Our target is uL29, a protein of the large ribosomal subunit, here from a Planctomycetota bacterium. The site spans two helical stretches and the loop between them, and the binder is a nanobody.

Target sequence: MTFDALRGQPEKELQAKQNQLAQENFKAQFTTEAMTPQRGTEIRNRRRELARIRTVLEGRKALERAKAEEQTIEGKLKLLGKPHEGDQAQKRSRTKLKNRLSQVKRTIRELDALSKGK

Starting nanobody: QVQLQESGGGLVQAGGSLRLSCAVSGSISNIWATGWYRQAPGKQREFVASILNDGVTYYRDSVKGRFTISRDNAKNTVYLQMNSLKPEDTAVYYCNAGLEDRYNPNRLYIYWGQGTQVTVSS

Structure prediction before any mutation:
């Protein structure tokens, strides 16, 4: 299954596929059957798909963490007031948070683009 | 579950003083900041002062030198000492607090009090 097809699936379905493929490869590791080219190809294909599923799931976790950080920084900016409402120390603290917010928003855009196959 | 309760508001003549208190109670985690906002009738809520967990304070320019924010960590209470009050300070004063989640510091929860009325007569 391609990255595009995997990116469209709910987390529960990806986790179920991950468990199924891992179990199939575990069984293949402990069988006494002779290795064939077809069986070797199947094991490699399952490993590649497991790697793709892991990449999709880790990307979703990273996006969730970045969105949580965005919300936290936006909350902190609200607690400091608007740029024109405070003194110079408040303005410096706001600038530091605004710079980090820009980095986090860029990260969210990059992760969101990757989740959509760009 | 966190609750903020303001007290100390009232009616005072211009040039007078009031001290507002905001008690933070409940399941208190790491308090990142506490502060005060105010809202006059027909106006937007505006920043007044804040104090961060490291003790750094910020003030609205129009209140700097007249208002002092302070905190009693033992009581989880923040104070706003308001001196040299002017009629334009008349507003509902709201306490707020930002608390970091105990288990995930990337999660910030913002709580607001119900507000206390301050009226400064000329």
């Amino acid at each position: 299954m391609t990255f595009d097809a995997l990116r469209g699936q709910p987390e529960k379905e990806l986790q179920a596929k991950q468990n199924q493929l891992a179990q199939e490869n575990f069984k293949a590791q402990f069988t006494t059957e002779a290795m064939t080219p077809q069986r070797g190809t199947e094991i490699r294909n399952r490993r590649r798909e497991l790697a793709r599923i892991r990449t999709v799931l880790e990307g979703r976790k990273a996006l969730e963490r970045a969105k949580a950080e965005e919300q936290t920084i936006e909350g902190k900016l609200k607690l400091l007031g608007k740029p024109h409402e405070g003194d110079q120390a408040q303005k410096r603290s706001r600038t530091k948070l605004k710079n980090r917010l820009s980095q986090v928003k860029r990260t969210i855009r990059e992760l969101d683009a990757l989740s959509k196959g760009k | 579950q966190v609750q903020l309760q303001e007290s100390g508001g009232g009616l005072v003549q211009a040039g007078g003083s009031l001290r507002l208190s905001c008690a933070v109670s409940g399941s208190i985690s790491n308090i990142w900041a506490t502060g005060w906002y105010r809202q006059a009738p027909g106006k937007q809520r505006e920043f007044v002062a804040s104090i961060l967990n490291d003790g750094v304070t910020y003030y609205r320019d129009s209140v700097k030198g007249r208002f002092t924010i302070s905190r009693d960590n033992a009581k989880n209470t923040v104070y706003l000492q308001m001196n040299s009050l002017k009629p334009e300070d008349t507003a509902v004063y709201y306490c707020n607090a930002g608390l970091e989640d105990r288990y995930n510091p990337n999660r910030l929860y913002i709580y607001w009090g119900q507000g206390t009325q301050v009226t400064v007569s000329s």

Residues are numbered sequentially along each chain, without an antibody numbering scheme. Every structure and binding effect here is a model prediction, not an experimental finding. We compare each design with the best so far, the reference, beginning with the starting nanobody.

## Design 1

The A33→P/Y58→F/L108→I variant is predicted to bind the target worse. It has no reliable pose, so we can only ask what the old residues offer. In the binder's CDR2, Y58 hydrogen-bonds to target S93, which phenylalanine cannot do. Proline may also strain CDR1, and isoleucine reshapes a CDR3 contact with the first helix. We keep the starting design.

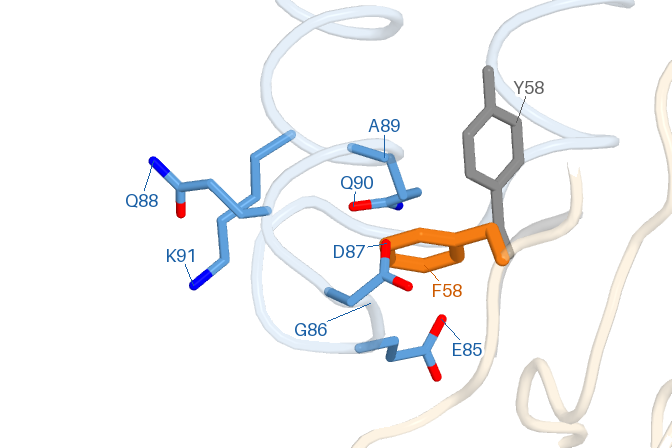
Y58→F laid onto the earlier pose near target A89 and Q90, with the old side chain gray, the new one orange and target residues blue. Throughout, dashed lines are the polar contacts of just the one model drawn; the text counts only contacts that most of the models share.

## Design 2

Y59→F/L108→F yields a binder predicted to grip the target far more firmly. Binder L108 rests on target T72, G75 and K76. Phenylalanine covers these and reaches L79, though the backbone hydrogen bond to T72 goes. Glycine leaves the helix surface open, which plausibly suits a flat ring.

In CDR2, position 59 loses its backbone bond with target D87 and only grazes K82. Elsewhere, binder W32 gains contact with target L97, V56 with Q90, and Y58 with G81. We carry both mutations into the new reference.

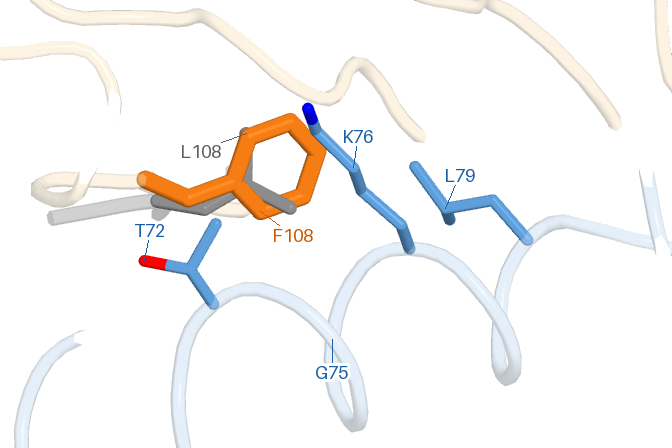
L108→F beside target T72, G75, K76 and L79.

## Design 3

In simulations of the complex, T57→Y/F59→R/G98→N is predicted to bind far less favorably than the reference. Its placement is uncertain. Binder G98 sits at the edge of target L79, where asparagine might be crowded, and the bulkier CDR2 residues might disturb the backbone bond from T57 to target Q90.

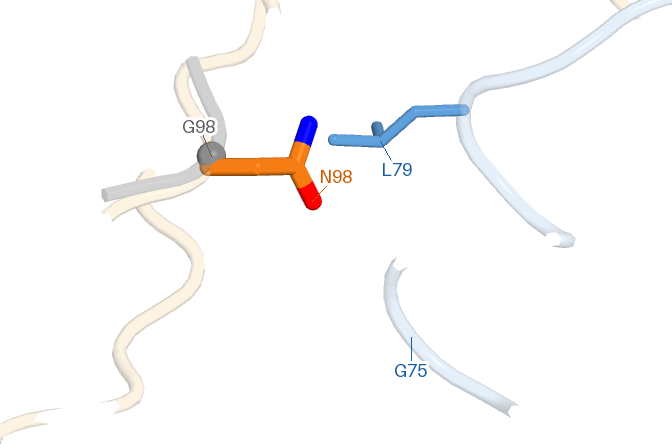
G98→N laid onto the earlier pose, near target G75 and L79.

## Design 4

With N106→D/R107→L/F108→L, binding is expected to fall sharply, and no dependable pose emerges. In the reference, this CDR3 segment follows the target helix, with the N106 backbone bonded to target T72 and R107 brushing it. Removing the ring while making the loop more negative may loosen that fit.

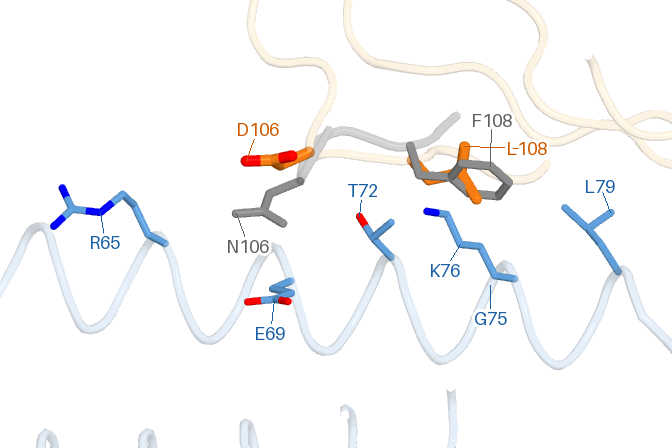
F108→L and N106→D near target E69, T72, G75, K76 and L79.

## Design 5

E100→D/F108→L is predicted to be very unfavorable for binding. Binder E100, in CDR3, lies against target K76 and forms a salt bridge with it. Aspartate keeps the charge but has less reach, so both mutations shrink side chains around the same lysine. Without a trustworthy pose, we cannot divide the blame.

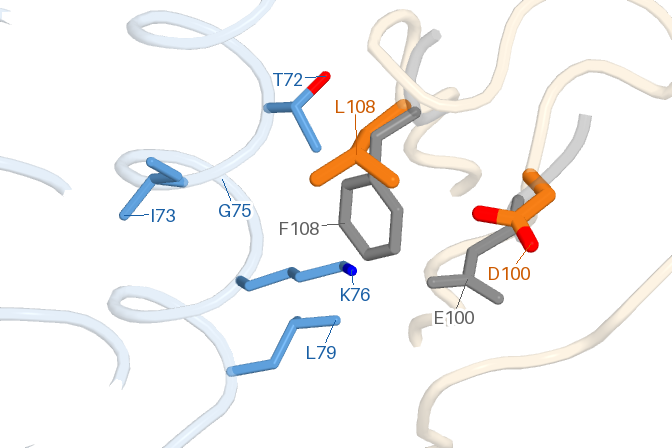
F108→L and E100→D laid onto the earlier pose, around target T72, G75, K76 and L79.

## Design 6

The computed effect of T57→S/Y58→E/N106→S on affinity is strongly detrimental. The complex is poorly defined. In the reference, binder Y58 covers target L80, G81 and Q90 and hydrogen-bonds to the Q90 backbone. A short, acidic side chain may be a poor substitute there, while the serines alter residues whose backbones bond to the target.

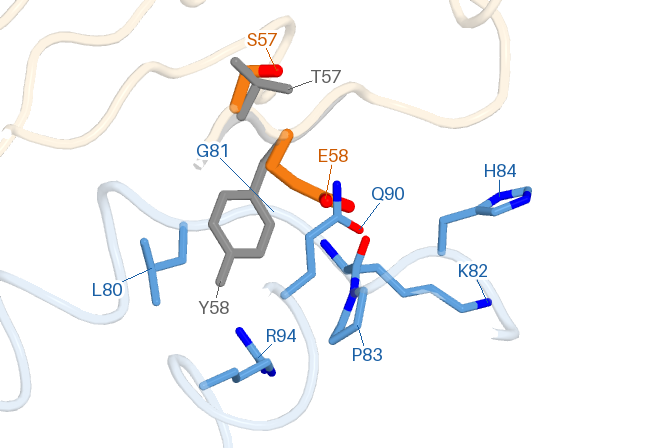
Y58→E and T57→S laid onto the earlier pose, near target L80, G81, Q90 and R94.

## Design 7

The W32→F/L52→R variant is expected to bind much worse. In CDR1, W32 bridges both target helices, touching K76, L79, L80 and L97, and CDR2's L52 joins it on L80. The model cannot place the variant securely, but a smaller ring and a new charge seem ill suited to this leucine-rich patch.

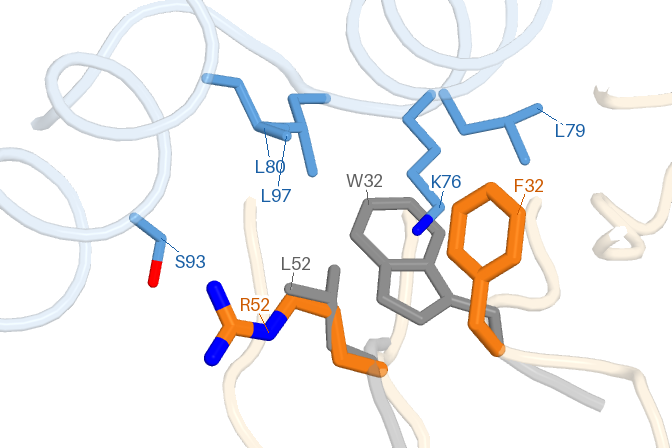
W32→F and L52→R laid onto the earlier pose, facing target K76, L79, L80 and L97.

## Design 8

Y58→F/F108→Y yields a binder predicted to hold on far less firmly, with no settled pose. We remove a hydroxyl from one ring and add one to another. Binder position 58 can no longer hydrogen-bond through its side chain, while 108 may bring a polar group too close to target L79.

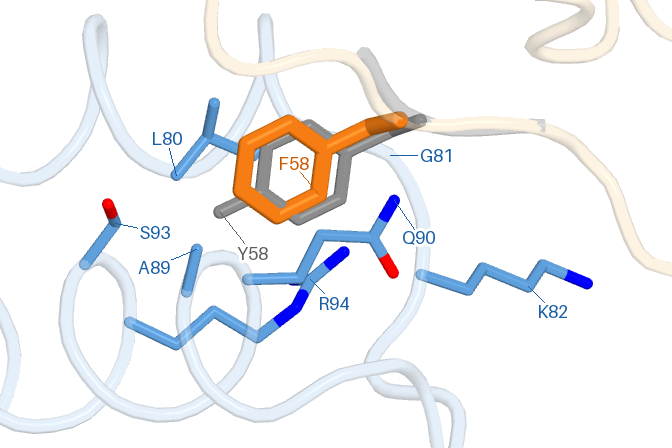
Y58→F near target L80, G81, Q90 and S93.

## Design 9

In simulation, F59→Y/P105→K is computed to bind about as favorably as the reference. Tyrosine 59 makes no lasting target contact, and in CDR3, lysine 105 skims target T72 just as proline does. Binder Y58 loses touch with target G81, and K64 loses a hydrogen bond to H84, at little apparent cost.

Notice that undoing Y59→F leaves the gain of design 2 intact. That points toward F108, although the accompanying lysine keeps this from being a clean test. The reference stays.

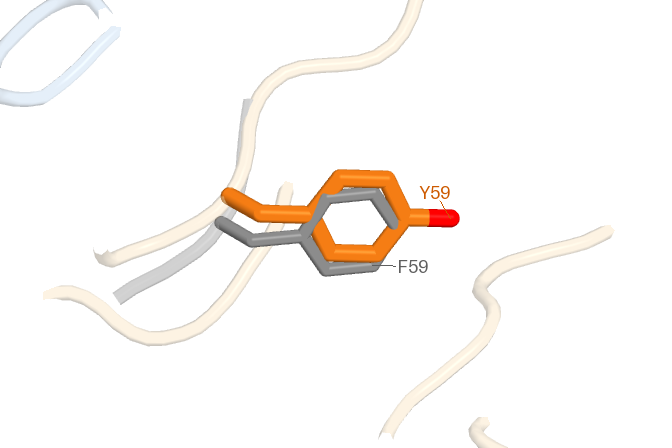
F59→Y, with no target residue close enough to be drawn.

## Design 10

Once F59→P/F108→I/I110→K is introduced, binding is expected to drop steeply. No convincing complex forms in the model. Binder I110 normally sits beside F108 on target G75 and L79. Lysine would put positive charge near target K76 and K78, and proline could distort the end of CDR2.

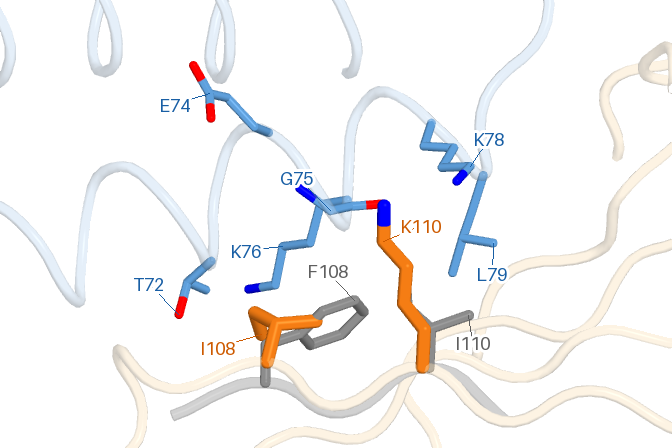
F108→I and I110→K laid onto the earlier pose, near target G75, K76, K78 and L79.

## Design 11

S50→G/R107→K/F108→I is modelled as highly unfavorable for binding. Here we have a pose to inspect, and it has shifted. Binder I108 keeps target T72 and K76 but loses G75 and L79. In CDR2, glycine gives up the hydrogen bond from S50 to the L79 backbone. Binder A33 comes away from L79, and F47 and L52 from L80.

New backbone bonds appear, including binder K107 to target T72 and F59 to D87. They apparently cannot make up for uncovering the leucines.

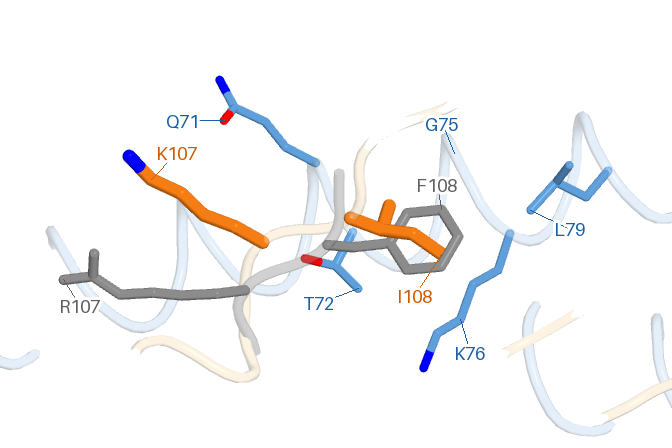
F108→I and R107→K along target Q71, T72, G75, K76 and L79.

## Design 12

The predicted effect of Y58→F/N96→D/F108→Y on affinity is severely detrimental, and the pose is unresolved. This repeats design 8 and adds a charge at the base of CDR3, where binder N96 grazes target L79. Since the other mutations already fare badly together, we learn little about the aspartate.

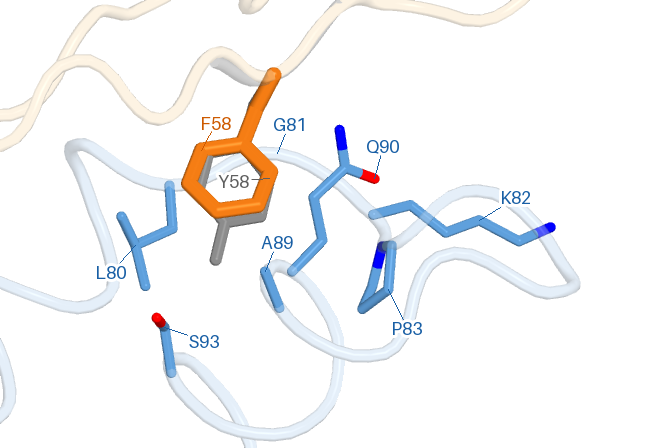
Y58→F laid onto the earlier pose, near target L80, G81, Q90 and S93.

## Design 13

The F59→Y/N106→T/F108→L variant is predicted to bind far worse. We have seen tyrosine tolerated at binder position 59, so suspicion falls on CDR3, where N106 bonds to target T72 and F108 covers the helix. The pose is too uncertain to say more.

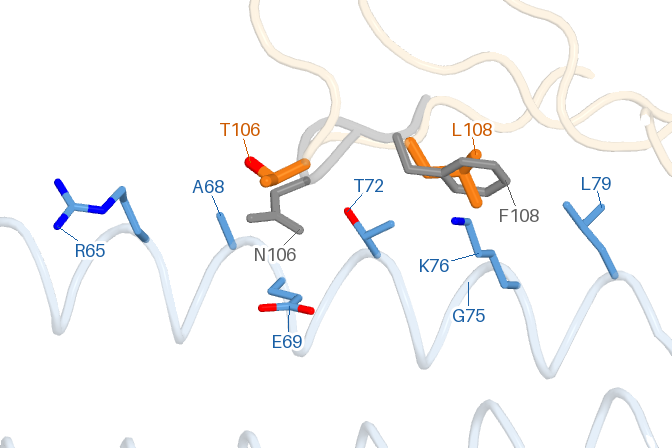
F108→L and N106→T near target T72, G75, K76 and L79.

## Design 14

F59→D/F108→D yields a binder with a much weaker predicted grip and no clear docking position. You might expect aspartate to suit target K76. But binder F108 offers broad nonpolar contact, extending to target L79, and a small charged group probably cannot replace that.

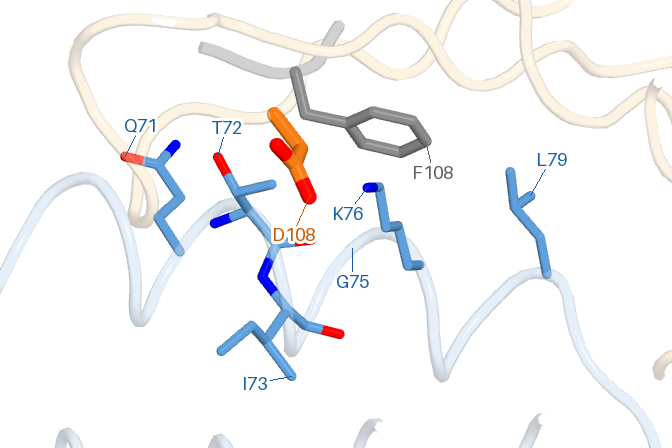
F108→D laid onto the earlier pose, facing target T72, G75, K76 and L79.

## Design 15

In simulations, S50→N/Y58→R/E100→W is predicted to bind more favorably than the reference. The pose shifts. Binder R58 leaves target L80 and G81, lies along A89 and Q90, and hydrogen-bonds to S93. Like tyrosine, arginine combines reach with a hydrogen-bond donor, which may explain why it fits.

Binder W100 rests on target K76 without the salt bridge, so that charge pair appears dispensable. N50 gives up the bond to the L79 backbone and lightly touches L80 and Q90. Binder F108 gains a backbone bond to target Q71 and I110 reaches K78, while A33, Y37 and F47 each lose contact with part of the helix. We cannot credit any single mutation, and all three enter the new reference.

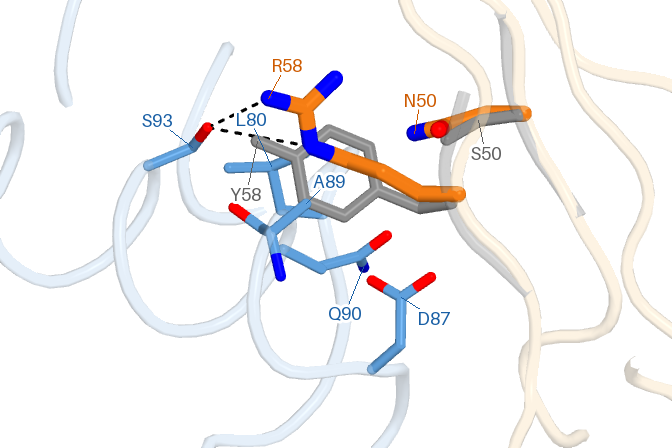
Y58→R and S50→N near target L80, A89, Q90 and S93, with the old binder laid onto the new pose.

## Design 16

With A33→G/R102→E, binding is expected to increase over the reference. Binder position 33 only brushes target L79 before and after, and 102, in CDR3, has no persistent contact either way. The contacts do not explain this gain. We keep both mutations.

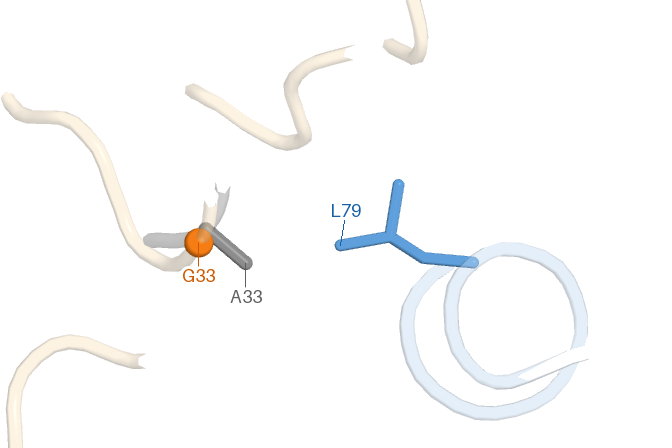
A33→G beside target L79.

## What this target wants

Design 16 is the best overall, predicted to bind far better than the start, with a moderately confident interface.

Final nanobody: QVQLQESGGGLVQAGGSLRLSCAVSGSISNIWGTGWYRQAPGKQREFVANILNDGVTRFRDSVKGRFTISRDNAKNTVYLQMNSLKPEDTAVYYCNAGLWDEYNPNRFYIYWGQGTQVTVSS

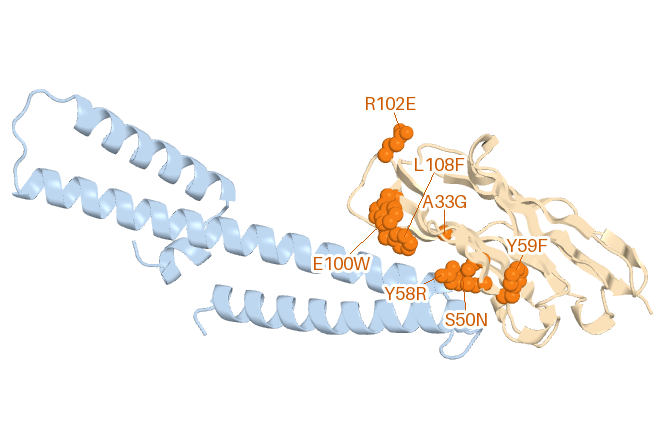
The final complex, with the target pale blue, the binder pale orange and side chains that differ from the start as orange spheres.

The predictions favor nonpolar cover for the target's helices: binder W32 and L52 around L80, F108 over T72, G75 and K76, and I110 on G75, K78 and L79. Tryptophan at binder position 100 can lie against K76. At 58, they favor a long hydrogen-bond donor, arginine or tyrosine, facing target Q90.

The target's loop takes polar partners. In the final model, the binder's framework residues R60 and K64 form salt bridges with E85 and D87, while Y37, F47 and F59 hydrogen-bond to this region. Those framework residues are never varied, so their importance is untested.

The predictions disfavor replacing F108, putting phenylalanine or glutamate at 58, shrinking W32, and adding charge at 52 or 110. Every design changes several residues, so these preferences remain inferences from combinations.